The binder covers a face of the negative regulator GrlR, from Enterobacterales, made of several strands and an adjoining loop. The binder is a nanobody (VHH) of 115 residues.

Target sequence: MKDGIYKLIFNTNVNRNGMLNGILTVRDGRINGGDYVCYYKGKVSGSTAEVKSVPHNKHDTNAFNGHSPVDLELRIEEHGAAYLFKGNVVGDRSNEIHGELHFLSDLA

Starting nanobody: QVQLQESGGGLVQAGGSLRLSCAASGSVSSIYILTWYRQAPGKQREWVATMFTDGAKEYASSVEGRFTLSRDNAKNTVYLQMNSLKPEDTAVYYCNLFQDDENYWGQGTQVTVSS

Predicted structure:
């Protein structure tokens, strides 16, 4: 996965309010980012990623309808100028996430 | 502004098929994400399927293999072909269009599957 800053657009199978968005960076396979509810940290290796999503906004629930951190196991595919991803909460395959990553810029 | 209109719902026997349409009008971009949701009586709304900006598709596990998305870009319309329908598919089906960091919602169309 190319190093850079990405626009994140995502949803989960339990989120009822449409698509959500955020920002993340990739540097040497390391993922860092956030939205106005959660921050993310993790790593990408080949076509897979492991990401922790951690609430930072106590006034909102995360996209999995909770206030607790979740660990995500993801698969990533390159589709033209974007990456598509899908996966689930580790330990709960019925709790699914999907989305798009769009390259915005090189890193500083 | 974008306006969405769902259509194609109705009453069908179990094992039957329906095709839902979500027609978008107004300031529709050529680049959007379209998502189907459904809400059964007494239940919370749930995700059914997503058509991504490049035409790739994802489905909820409960409908994968039975439901198929397609798009007609000339008409700004996304279709949900629903085959092998089951009574548990009974719900109001809503489409959502995401463009320019905004979500737009249709009014819903009723699908009723009798046993």
């Amino acid at each position: 996965m190319k190093d850079g800053i990405y626009k994140l657009i995502f949803n989960t199978n339990v989120n009822r309010n449409g698509m959500l968005n955020g920002i993340l960076t990739v540097r040497d396979g390391r993922i860092n980012g956030g939205d106005y509810v959660c921050y993310y940290k993790g790593k990408v290796s080949g076509s897979t990623a492991e990401v922790k999503s951690v609430p930072h906004n106590k006034h909102d629930t995360n996209a999995f309808n909770g206030h607790s951190p979740v660990d995500l196991e993801l698969r990533i595919e390159e589709h033209g100028a974007a990456y598509l991803f899908k996966g689930n909460v580790v330990g709960d395959r019925s709790n699914e996430i999907h989305g798009e990553l769009h390259f915005l810029s090189d890193l500083a | 502004q974008v306006q969405l209109q769902e259509s194609g719902g109705g009453l069908v026997q179990a094992g039957g098929s329906l095709r839902l349409s979500c027609a978008a009008s107004g300031s529709v971009s050529s680049i959007y994400i379209l998502t189907w949701y459904r809400q059964a009586p007494g239940k919370q709304r749930e995700w059914v399927a997503t058509m991504f900006t490049d035409g790739a598709k994802e489905y909820a596990s409960s409908v994968e293999g039975r439901f198929t998305l397609s798009r007609d870009n000339a008409k700004n319309t996304v279709y949900l072909q629903m085959n092998s329908l089951k009574p548990e598919d009974t719900a109001v089906y809503y489409c959502n269009l995401f463009q320019d960091d905004e979500n737009y919602w249709g009014q819903g169309t009723q699908v009723t599957v009798s046993s």

Nothing here is measured in a lab: the structures are computed, and so is every effect on binding. Numbering runs sequentially along each chain and follows no antibody scheme.

At the start, the nanobody's CDR2 lies against target H79, L84, K86 and H98 to E100. CDR1 and CDR3 meet target I9 and M19, while framework residues hold the loop around target R16. Every swap is in the nanobody, and each variant is compared with the parent sequence, meaning the best design up to that point.

For E58F, the predicted result is a gain in binding over the parent sequence. This CDR2 glutamate forms a salt bridge with target K86, whereas phenylalanine packs against both K86 and target H98. A ring lying along the lysine's carbon chain and the histidine may be worth more than an exposed charge pair. E58F is carried forward.

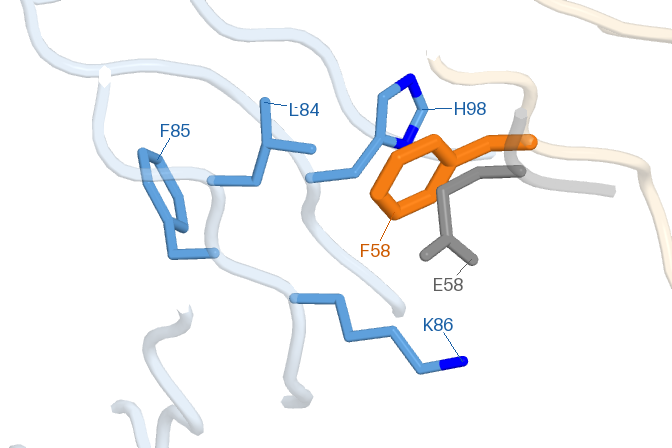
E58F beside target K86 and H98, with the old side chain gray, the new one orange and target residues blue. Only one of the repeated predictions is pictured each time, with dashes for its possible hydrogen bonds; only those that persist from model to model count as bonds in the text.

The F52A+F58A variant is predicted to bind worse. In CDR2, F52 covers target M19, H98, G99 and E100, but A52 only grazes target L84 and E100, and A58 has no lasting contact. Losing two rings probably leaves too much of the strands uncovered, though the share of each swap is unknown.

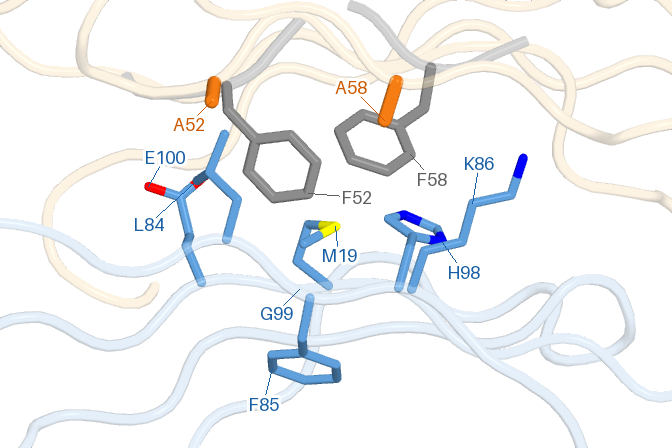
F52A+F58A with target M19, L84, K86, H98 and E100.

With F52Y, modelled binding rises. Tyrosine keeps the phenylalanine's packing, adds target L84, and hydrogen bonds to the H98 side chain and the backbone of H98 and G99. The added hydroxyl seems to find polar partners right where the ring already sits. F52Y joins the parent sequence.

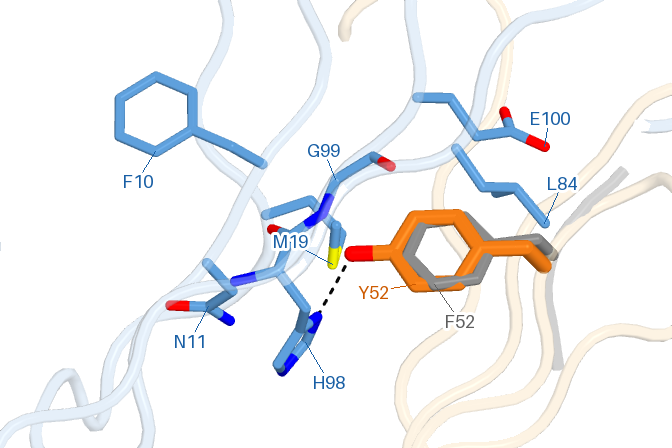
F52Y with target M19, L84, H98, G99 and E100.

Swapped into the parent sequence, I33V+Y52N sharply impairs predicted binding. In CDR1, the shorter valine keeps target M19 but loses I9. Asparagine at 52 packs only against target E100, without the tyrosine's hydrogen bonds. Both swaps remove nonpolar bulk, a plausible cause, but neither is tested alone.

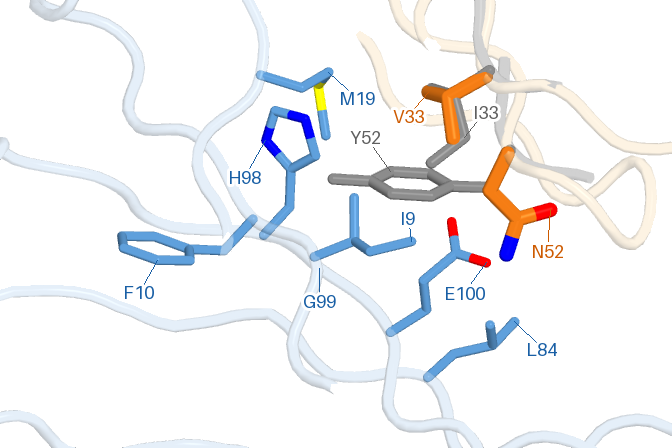
I33V+Y52N with target I9, M19, H98 and E100.

Y52L+F98Y gives a computed gain over the parent sequence. Leucine gives up the tyrosine's hydrogen bonds and packs only on target G99. In CDR3, Y98 keeps the phenylalanine's contacts with target I9 and M19 and adds a hydrogen bond to N21, while nanobody T50 gains one to target H98. These bonds may offset the losses at 52, but the pair does not show which swap helps. Both are kept.

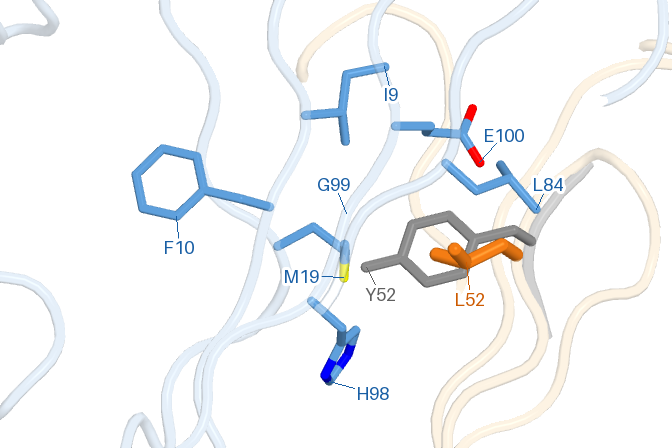
Y52L with target M19, L84, H98, G99 and E100.

The T53I variant is expected to bind about the same. This CDR2 threonine hydrogen bonds to target E100 through both its side chain and its backbone. Isoleucine retains the backbone bond and the packing, so the hydroxyl appears dispensable. The parent sequence keeps T53.

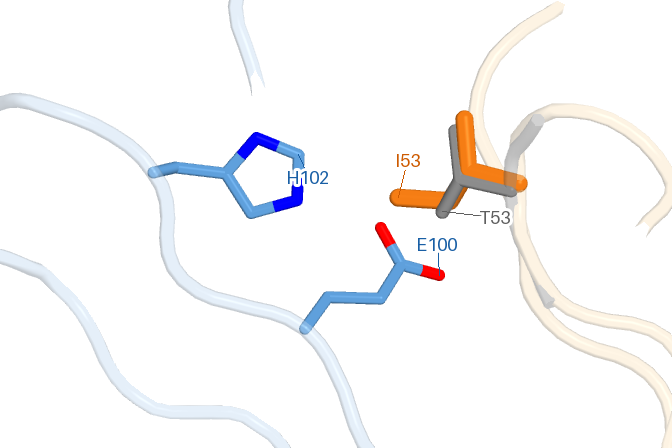
T53I with target E100 and H102.

With L52F+Y98L, modelled binding drops steeply. In the parent sequence, L52 rests on target G99, and Y98 bridges target I9, M19 and N21. The variant cannot be placed reliably on the target, so its contacts are unknown. Leucine at 98 has neither the ring nor the hydroxyl, which may matter, but position 52 changes too.

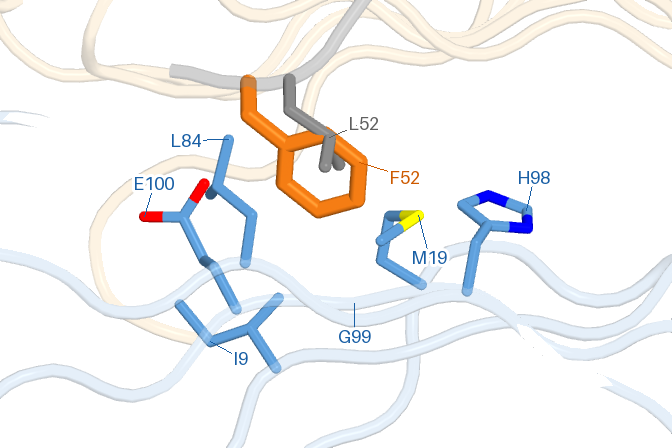
L52F with target M19, H98, G99 and E100.

F58D+N103F severely impairs predicted binding. It removes the ring that lies on target K86 and H98, along with the CDR3 asparagine that packs on target G18 and hydrogen bonds to the M19 backbone. No trustworthy arrangement of the complex emerges. A phenylalanine side chain cannot make such a bond and may crowd the loop, although either swap could be responsible.

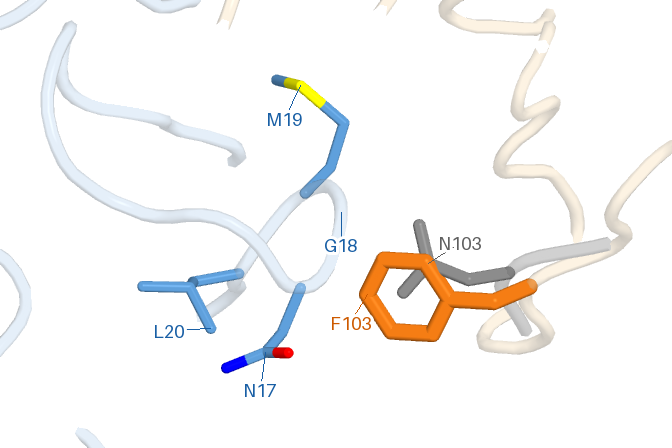
N103F near target N17, G18 and M19, with the variant laid onto the earlier design's pose.

For N103D alone, the computed result is a large loss relative to the parent sequence. Aspartate still packs on target G18 and bonds to the M19 backbone, so the contacts do not explain it. One possibility is that a negative charge is costly against this loop, where the neutral amide of asparagine can both donate and accept hydrogen bonds.

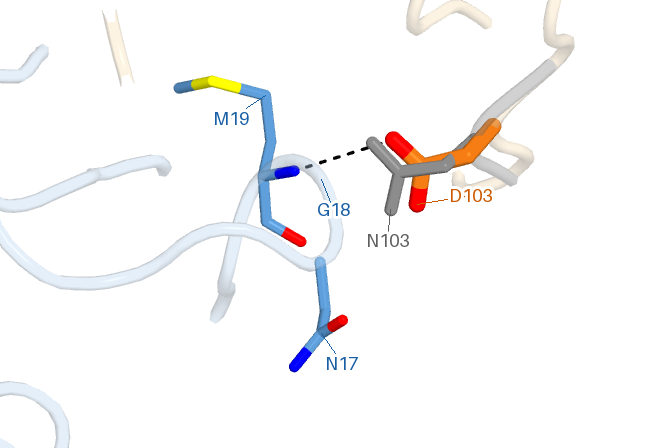
N103D with target N17, G18 and M19.

The F58K+N103Q variant is predicted to bind far worse, and its position on the target is uncertain. Lysine replaces the ring beside target K86 with a like charge. Glutamine keeps the amide that serves the target M19 backbone but carries it one carbon farther out. Repulsion and a poorer fit are both plausible, and the pair cannot separate them.

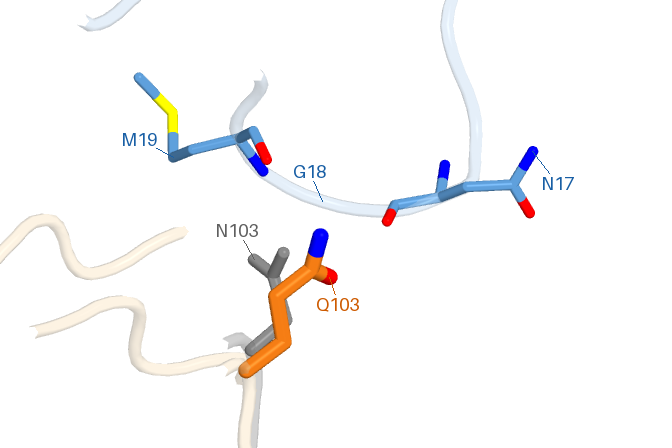
N103Q near target N17, G18 and M19, with the variant laid onto the earlier design's pose.

With N96T+Y98Q, modelled binding drops. N96 in CDR3 only brushes target G18 and M19, and threonine loses even that. Q98 preserves the hydrogen bond to target N21 and the packing on M19 but no longer covers I9. This suggests that the tyrosine's ring matters in its own right, though N96T may contribute.

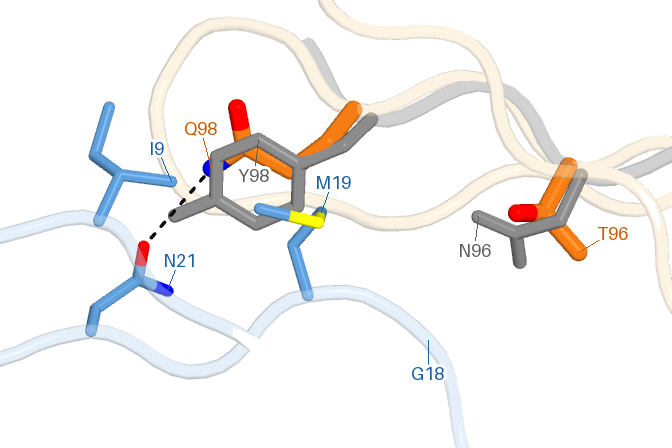
N96T+Y98Q with target I9, G18, M19 and N21.

T50Q greatly impairs predicted binding. Like the CDR2 threonine, glutamine packs on and hydrogen bonds to target H98, and it also reaches M19. Elsewhere, nanobody R45 loses its hydrogen bond to the backbone of target R16, and nanobody W105 comes off target N17. The longer side chain may disturb how the framework sits on the loop.

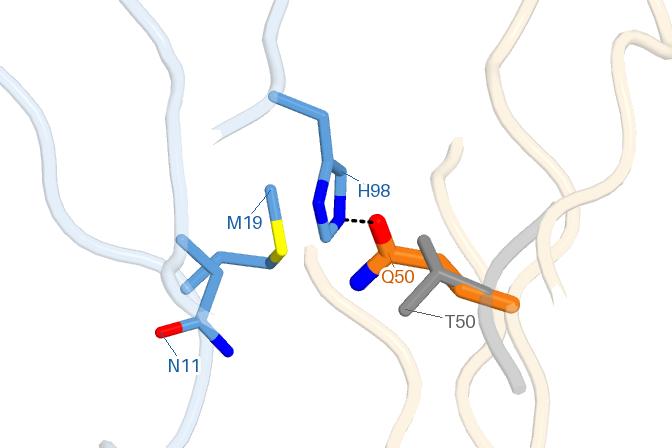
T50Q with target N11, M19 and H98.

L52P+F58L gives a large computed loss. Proline packs on target L84 instead of G99, and L58 leaves target K86 and H98 for faint contact with L84, F85 and G99. Framework Y37 and Q44 also lose contacts with the target loop. Proline may distort CDR2, and leucine may be a poor substitute for a flat ring.

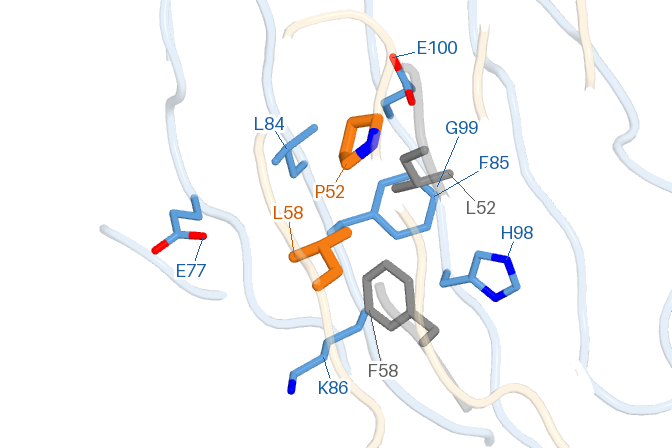
L52P+F58L with target L84, F85, K86, H98 and G99.

The T35K+F58M variant is expected to bind worse. T35 in CDR1 scarcely reaches target M19, whereas lysine packs on M19 and H98 and forms a salt bridge with target E100. M58 trades target H98 for E77, L84 and F85 while keeping K86. The whole nanobody shifts, its Y37 loses target N11 and R16, and its E46 approaches the like charge of target E96. The new contacts apparently fail to pay for that displacement.

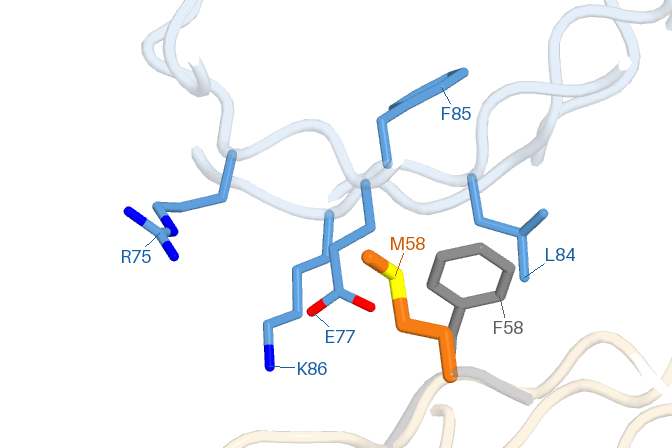
F58M with target E77, L84, F85 and K86, with the old binder laid onto the new pose.

With L52F alone, modelled binding drops. The ring adds target M19, H98 and E100 to the leucine's contact with G99. However, nanobody T50 stops packing on H98, T53 loses its backbone bond to E100, and D54 comes close to that glutamate's like charge. With Y98 present, leucine may let its CDR2 neighbors sit better. The drop is milder than for L52F+Y98L, which suggests that Y98L does harm of its own.

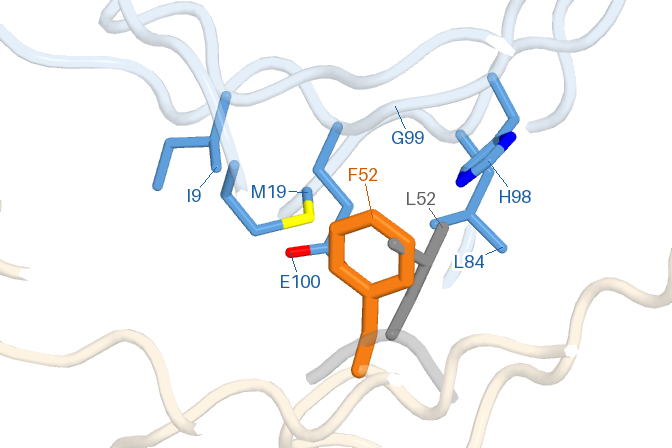
L52F with target M19, L84, H98, G99 and E100.

N96Q leaves predicted binding essentially unaltered. Glutamine packs on target G18, where asparagine only skims G18 and M19. That closer contact seems to add little, and the parent sequence keeps N96.

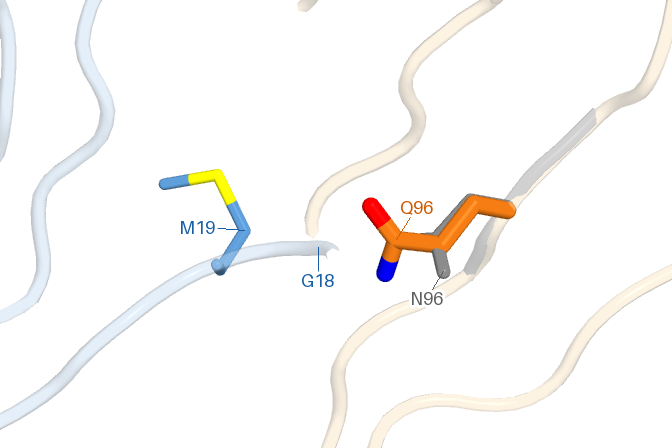
N96Q with target G18 and M19.

For L34V+D54S, the computed result is a gain over the parent sequence. Neither residue at CDR1 position 34 has a stable target contact, so any effect there is probably indirect. In CDR2, serine keeps the aspartate's packing on target H79 and adds L84, while nanobody I33 loses target I9. Removing a negative charge near target E100 may help, but neither swap is isolated. Both are carried forward.

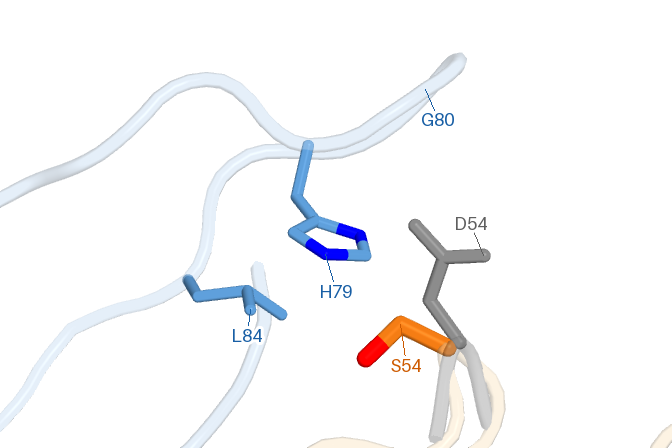
D54S with target H79, G80 and L84.

The A56G variant is predicted to bind about the same. Either residue at this CDR2 position makes only glancing contact with target L84. Nanobody S54 loses L84 but gains a backbone bond to target E100, I33 regains target I9, and T53 bonds to target H102. These changes bring no net benefit, so A56 stays.

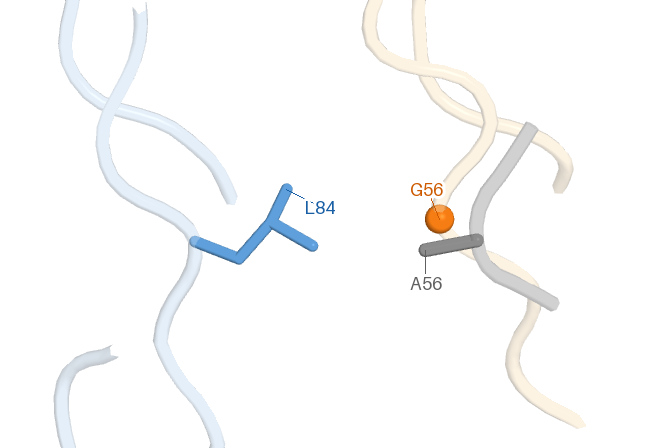
A56G with target L84.

The best design overall carries L34V+F52L+D54S+E58F+F98Y relative to the start. It is predicted to bind far better than the starting nanobody, and its interface is modelled with confidence.

Final nanobody: QVQLQESGGGLVQAGGSLRLSCAASGSVSSIYIVTWYRQAPGKQREWVATMLTSGAKFYASSVEGRFTLSRDNAKNTVYLQMNSLKPEDTAVYYCNLYQDDENYWGQGTQVTVSS

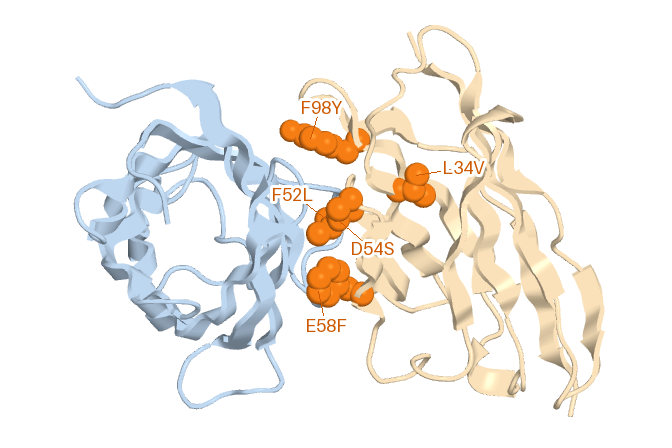
The final complex, with the target pale blue, the binder pale orange and side chains that differ from the start as orange spheres.

The predictions favor a binder that covers the target's strands while staying seated on its loop. Over the strands, they favor phenylalanine at nanobody position 58, against target K86 and H98, and tyrosine at 98, spanning target I9, M19 and N21. Position 52, over target G99, does better with tyrosine than phenylalanine when 98 is phenylalanine, and better with leucine than phenylalanine when 98 is tyrosine. Position 50 prefers compact threonine to glutamine beside target H98. Neutral serine at 54 is favored together with valine at 34, while 53, 56 and 96 each tolerate a modest swap.

At the loop, the favored design keeps asparagine at 103 against the target M19 backbone and the framework contacts of Y37, Q44, R45, W47 and W105. Its D101 also keeps a salt bridge with target K7. Those framework residues and D101 are never varied, so their importance is inferred from contacts alone. The predictions argue against a negative charge at 103, against combinations that strip the rings from 58 or 98 or put alanine, asparagine or proline at 52, and against long side chains that gain local contacts while loosening the framework's hold on the loop.